The target is a protein annotated as an antibiotic biosynthesis monooxygenase from Mycoplasma anserisalpingitidis, possibly a single domain of it. The binding site combines the exposed edge of a β-sheet with the helices beside it.

Target sequence: MELTFIIHYTGKNGDALKFAKEMTESGIVGRIRSKEGNLQYQYYESYDDKETIILIDRWKNQEALDLHHDSTELEEILKLRKKYNLSLKADKYIPDNQTITTKDQKFINV

Starting minibinder sequence: SEREERIERTIERLEELLERRAARRAAAGEPPPPHLSVEIDADGVPSDTEDEEAFALIILYMRGLARSDPELAERILRRMLERLERDEAER

Predicted starting complex, target first:
């Protein structure tokens, strides 16, 4: 079953943005995106809170995520998060496989 | 190392307490906790949670931290264990 995490990283003095830039420029993001089972690993800036960077982190299944959590890339992430003194909030989602309701169908293009 | 062994024993105890909480909820007919959410502060300390799945994610995070900063990981794990043991004593 596919797993999606929405992770809010919050820091001070622009440190969350610096974290995301270093994650990208160091090649860590590229390596994560190349892993078997990674479906998405993208950073977004929060319009409503300039100290927060949002990560959308999607994996094909739990096995792929567990392998990532055992990887050297995870250790590198933890070092950078500590370097920039960030807090985080992670929310996990799984796909809703229910049929789209009649109310929702009004917003779908034909 | 001795620290690595203490960390592993602490994780095992935390997992045991989590299993006891889950068994009590099932026996009492209580619904499972809602949606998974995990919060970790700037010092690396996870927020307390009664959600079994969120707790499992926190343990995975703590295992990663133990590889990069074992002294900090042990301190945080001890605080987590003390909180859970206190909650068990109050039940």
């Amino acid at each position: 079953m596919e797993l999606t995490f929405i992770i809010h990283y919050t820091g001070k003095n622009g440190d969350a943005l610096k974290f995301a830039k270093e994650m990208t420029e160091s090649g860590i993001v590229g390596r994560i995106r190349s892993k078997e089972g990674n479906l998405q690993y993208q950073y977004y800036e929060s319009y409503d809170d300039k100290e927060t960077i949002i990560l959308i982190d999607r994996w094909k299944n739990q096995e792929a995520l567990d392998l990532h959590h055992d990887s050297t890339e995870l250790e590198e992430i933890l070092k950078l998060r500590k370097k920039y003194n960030l807090s985080l909030k992670a929310d996990k989602y799984i796909p809703d496989n229910q049929t789209i309701t009649t109310k929702d169908q009004k917003f779908i293009n034909v | 190392s001795e620290r690595e062994e203490r960390i592993e024993r602490t994780i095992e105890r935390l997992e045991e307490l989590l299993e006891r909480r889950a068994a009590r909820r099932a026996a009492a007919g209580e619904p499972p906790p809602p949606h998974l959410s995990v919060e970790i502060d700037a010092d690396g300390v996870p927020s307390d949670t009664e959600d079994e799945e969120a707790f499992a994610l926190i343990i995975l995070y703590m295992r990663g931290l133990a590889r990069s900063d074992p002294e900090l990981a042990e301190r945080i794990l001890r605080r987590m264990l003390e909180r859970l043991e206190r909650d068990e004593a109050e039940r």

In the starting model, the binder's first strand paired with target L88, A90 and K92 through backbone hydrogen bonds, while its second helix lay against target F5, H69, E75 and L78. All structures and effects on binding described here were computed, and none was measured. Each trial altered the working design, the best sequence up to that point.

Trial 1, L60→R in the second helix, was expected to leave affinity about unchanged. The leucine had packed against target H69, and the arginine kept that contact while adding a salt bridge to target D66. An exposed charge pair may gain little over contact with water. The starting sequence remained the working design.

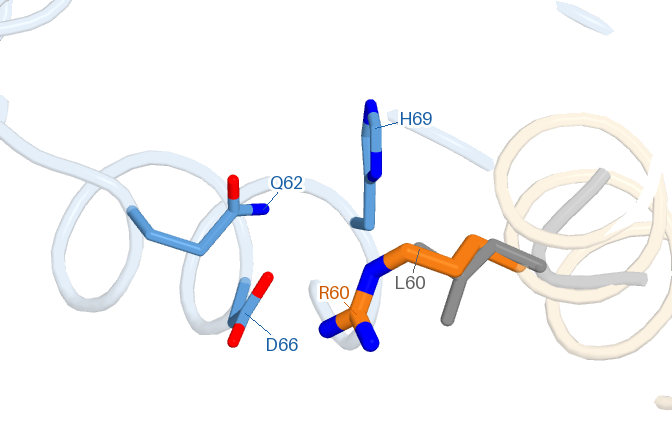
L60→R near target Q62, D66 and H69, with the old side chain in gray, the new one in orange and target residues in blue. The close-ups each come from a single predicted structure, whose polar contacts are dashed; the text follows the consensus of the predictions, so the two can differ.

Trial 2 combined L36→F, I40→N and L57→E, and predicted affinity fell sharply. In the binder's strand, L36 had rested on target K92 and I40 on target L88, while L57 in the helix touched target F5. The variant could not be placed reliably. Putting polar groups at hydrophobic contacts was a plausible cause, though the phenylalanine could also have contributed.

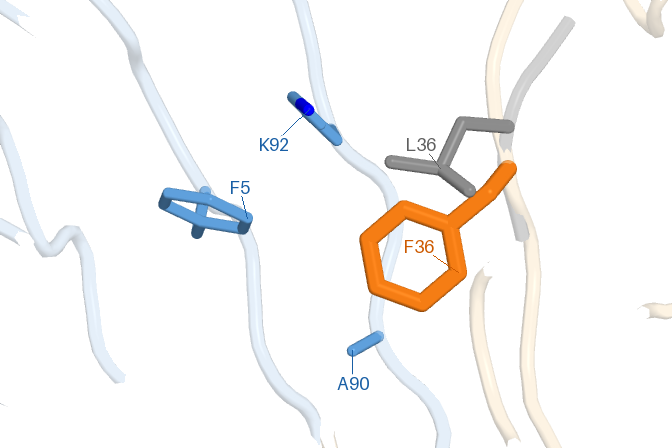
L36→F beside target F5, A90 and K92.

In trial 3, I40→Q with A42→L was expected to reduce affinity greatly. Binder A42, in the loop after the strand, had touched target N85. No dependable binding mode emerged, perhaps because glutamine suited target L88 less well than isoleucine did, but the two substitutions were not separated.

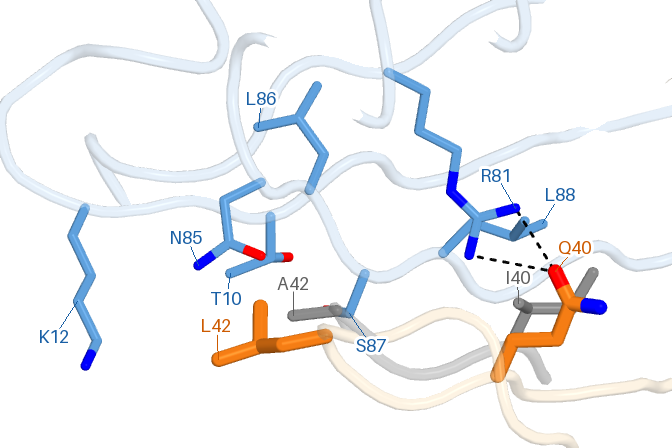
I40→Q and A42→L near target R81, N85, L86, S87 and L88.

The lone substitution of trial 4, G44→K, brought a large predicted loss of affinity. This loop glycine had only grazed target R81, so lost contacts could hardly explain why the modelled complex became uncertain. The loop may need glycine's flexibility, or lysine may have been repelled by the arginine.

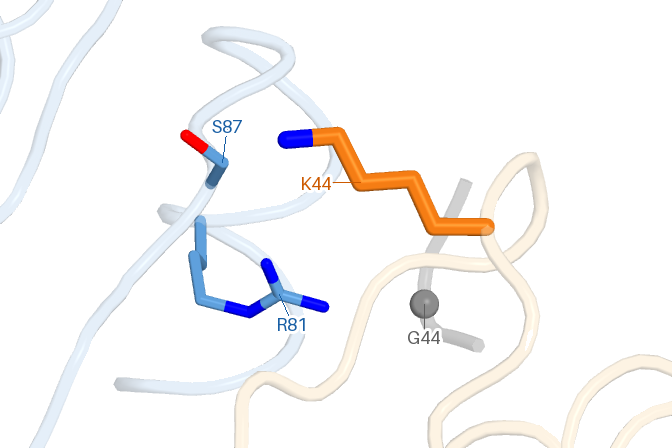
G44→K near target R81 and S87, with the variant laid onto the earlier design's pose.

Trial 5 paired V38→A with I40→G and was expected to reduce affinity severely. These binder residues had formed backbone hydrogen bonds with target A90 and L88, respectively, and the variant had no convincing placement. Alanine and glycine retain the necessary backbone atoms, but they favor strands less than valine and isoleucine and offer less hydrophobic surface.

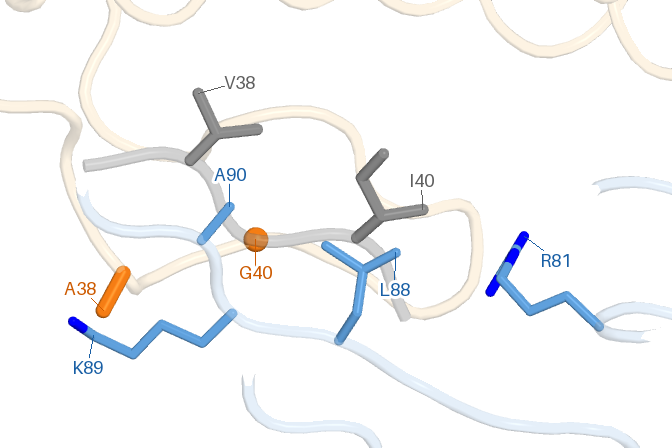
V38→A and I40→G near target R81, L88, K89 and A90, with the variant laid onto the earlier design's pose.

For H35→Y, E39→D and L57→N in trial 6, the prediction was much weaker binding. The original residues had touched target D91, K89 and F5, respectively. Aspartate is a poor strand former and asparagine a poor partner for an aromatic ring, but without a trustworthy model no single cause could be identified.

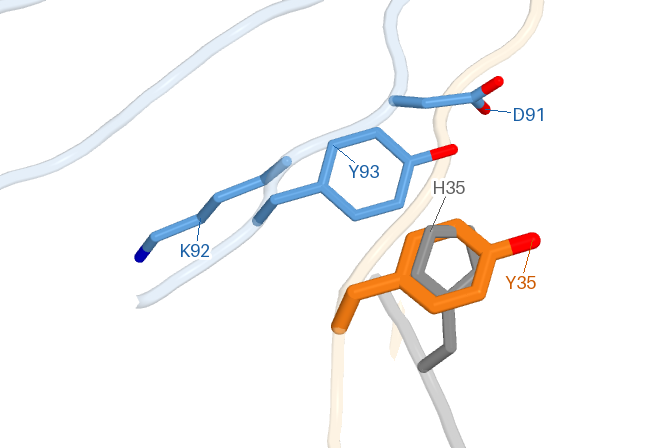
H35→Y beside target D91, K92 and Y93.

Trial 7 introduced E39→V and A42→N, which together were expected to reduce affinity markedly. Binder E39 had lain against target K89 and A42 against target N85, and the variant's position was unresolved. Valine normally suits a strand, and the earlier contacts did not explain a loss this large.

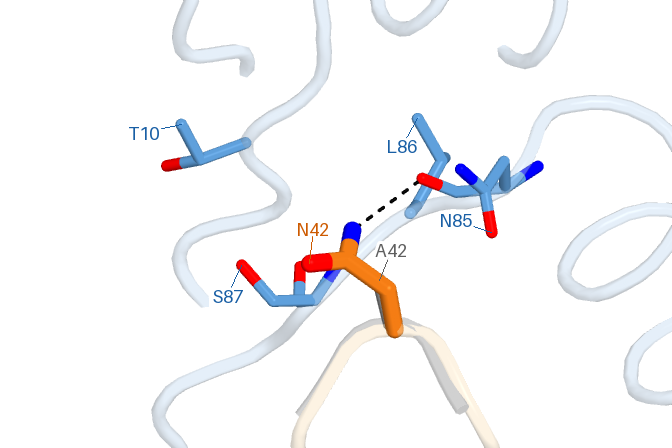
A42→N near target T10, N85, L86 and S87.

With I40→Q, L65→Y and R67→Q, trial 8 was expected to reduce affinity. Besides altering the partner of target L88, it enlarged a helix residue that had brushed target L78 and removed the arginine that formed a salt bridge with target E75. Any of these could have left the complex poorly defined.

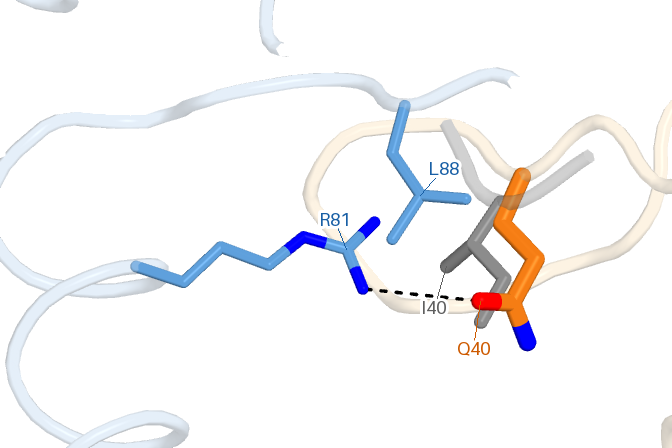
I40→Q beside target R81 and L88.

Trial 9, comprising A42→P, E53→L and S68→V, made little difference to expected affinity. The proline extended the loop's contact from target N85 to L86 and S87, and the valine packed against target E75 and L78, where serine had scarcely reached. However, salt bridges from binder E53 to target K92 and from binder D69 to target K82 disappeared. Gains and losses may have cancelled, and the set was not kept.

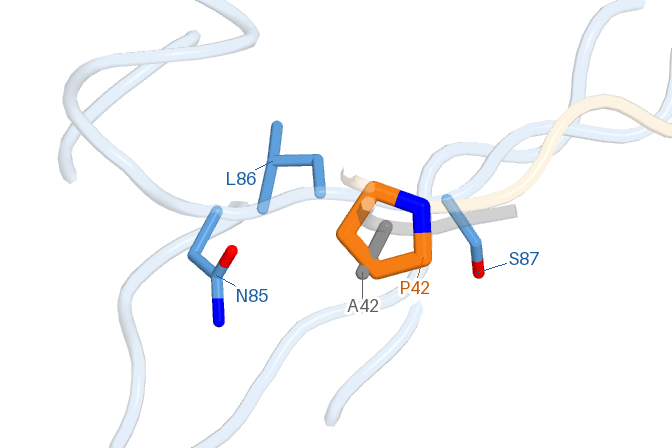
A42→P beside target N85, L86 and S87.

Predicted affinity declined in trial 10, which made R67→T and D69→L. Binder R67 had reached both target E75 and the backbone of target H69, while binder D69 had paired with target K82. Neither replacement can form a salt bridge, which may explain the lack of a reliable complex.

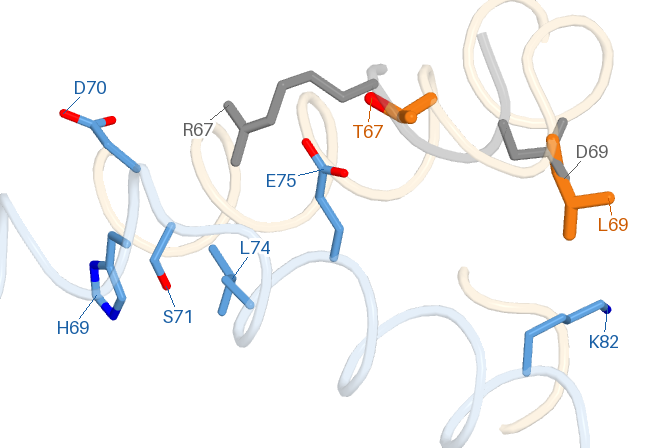
R67→T and D69→L near target H69, L74, E75 and K82.

Trial 11 joined P34→R with E39→T and was expected to enhance affinity greatly. The proline, just before the binder's strand, had made no lasting contact. Arginine packed against target I94, hydrogen-bonded to it backbone to backbone, and formed a salt bridge with target D96. Unlike proline, it has a backbone NH to donate, which may have helped extend the strand pairing. Threonine touched target K89 only lightly but generally favors strands.

Nearby, binder H35 gained a hydrogen bond to target D91 and contact with Y93, while binder E53 let go of target K92. Neither substitution was tested alone, and both entered the working design.

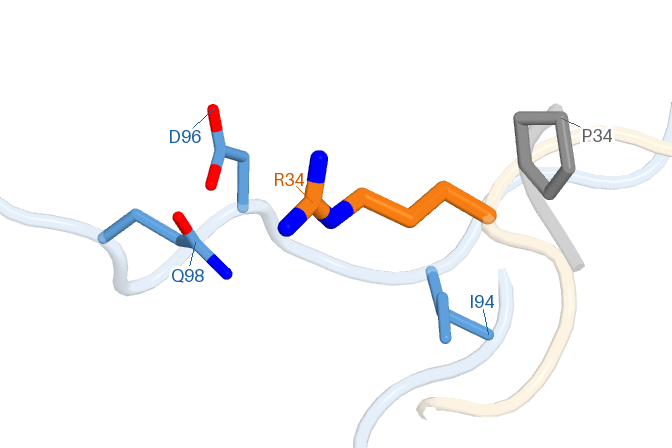
P34→R near target I94, D96 and Q98, with the old binder laid onto the new pose.

Against this new working design, S37→P, I40→V and D41→N in trial 12 were expected to reduce affinity steeply. Binder S37 had hydrogen-bonded to target K89 and D91, whereas D41 had only skimmed target L86 and S87. No credible complex was obtained. A proline in mid-strand could have disrupted the pairing, so the trial did not show whether valine alone would serve against target L88.

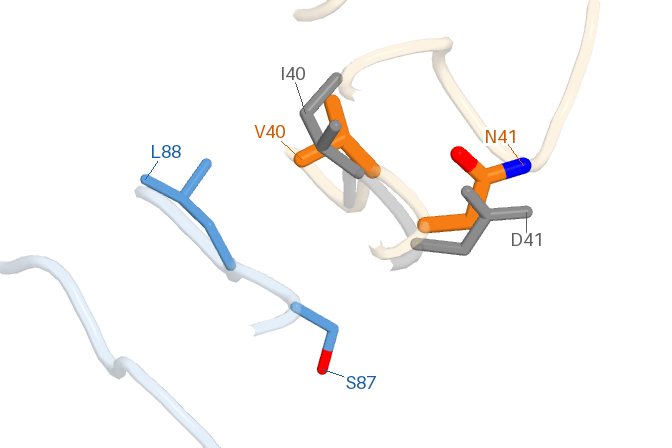
I40→V and D41→N beside target S87 and L88.

Trial 13 made I40→E alone, and expected affinity dropped drastically. The isoleucine had both paired with and packed against target L88, and with glutamate the binder found no well-defined position. This suggested a need for hydrophobic bulk here, consistent with the predicted losses in every combination that changed I40.

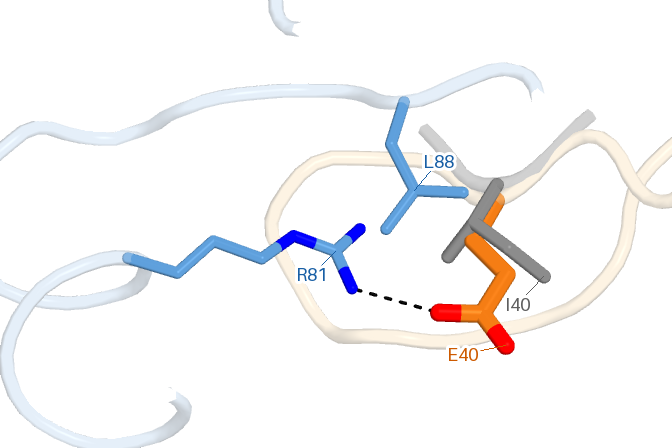
I40→E beside target R81 and L88.

In trial 14, A42→V had no appreciable effect on predicted affinity. Valine kept the contact with target N85 and added one with S87. As with the earlier proline, more contact at this polar margin brought no evident benefit, and alanine was retained.

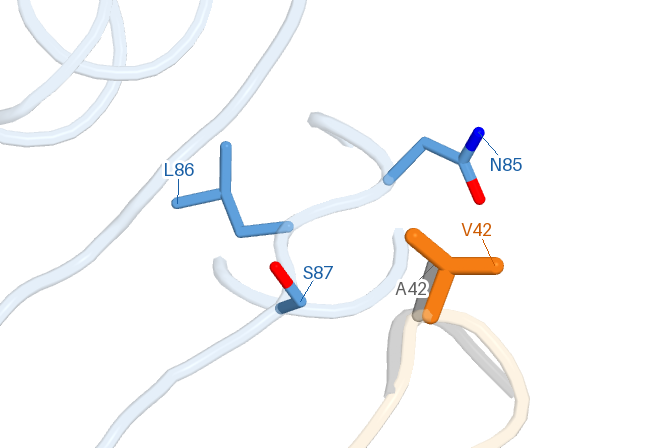
A42→V beside target N85, L86 and S87.

The substitution in trial 15, L57→I, was expected to enhance affinity. In the working design the leucine rested on target K92, and isoleucine reached F5 as well, while binder Y61 shifted from target A90 to L78. Branching closer to the backbone may have improved the fit while preserving the hydrophobic character that glutamate and asparagine lacked. The isoleucine was carried forward.

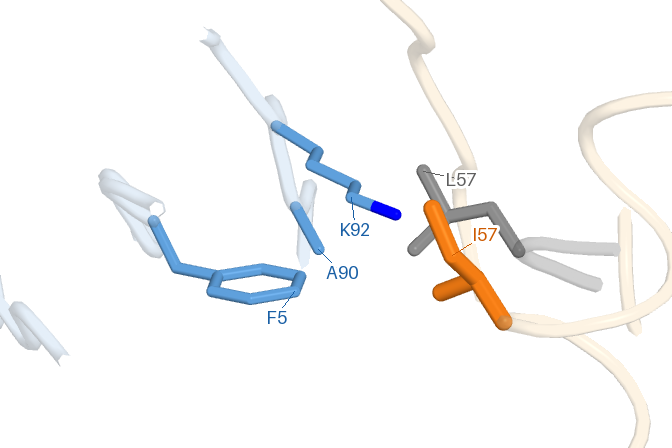
L57→I beside target F5, A90 and K92.

Trial 16 brought together Y61→S, G64→P and S68→V, and predicted affinity rose. Serine gave up the tyrosine's packing against target L78 and L88. Proline, however, packed against target L74 and L78 where glycine had hardly touched, and valine met target E75 and K79. Binder L65 and R67 also settled against target L78 and E75, respectively, while binder L36 lost its packing on target K92. Removing the large ring may have let the helix sit closer, though individual contributions were unknown. All three substitutions were kept.

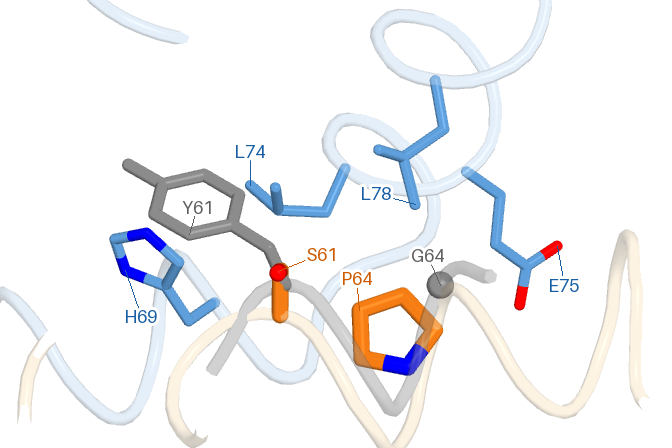
Y61→S and G64→P near target H69, L74, E75 and L78, with the old binder laid onto the new pose.

The best design overall therefore carried P34→R, E39→T, L57→I, Y61→S, G64→P and S68→V. Its interface was modelled with confidence, and it was expected to bind far more strongly than the starting design.

Final sequence: SEREERIERTIERLEELLERRAARRAAAGEPPPRHLSVTIDADGVPSDTEDEEAFAIIILSMRPLARVDPELAERILRRMLERLERDEAER

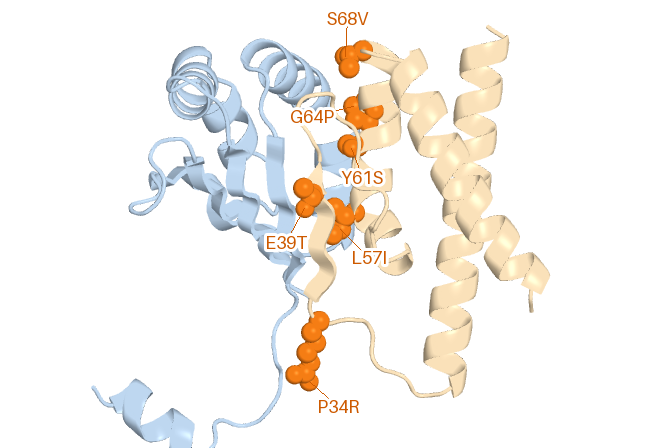
The whole final complex, with the target in pale blue, the binder in pale orange and side chains that differ from the start as orange spheres.

For this target, the predictions favored a long paired strand, with binder R34, L36, V38 and I40 bonded to the backbone of target I94, K92, A90 and L88. Isoleucine at binder position 40 supplied hydrophobic packing, and polar H35 and S37 hydrogen-bonded to target D91. The salt bridge to target D96 did not persist in the final model.

Along the binder's helix, they favored isoleucine at 57 against target K92, nonpolar residues at 64, 65 and 68 over the patch around target L74 and L78, and arginine at 67 facing target E75. Extra contacts from binder positions 42 and 60 offered no clear gain. The clearest things to avoid were glutamate at 40 and lysine in place of G44. Evidence from combined substitutions also argued against proline or glycine within the strand, polar residues at 40 or 57, and removing R67.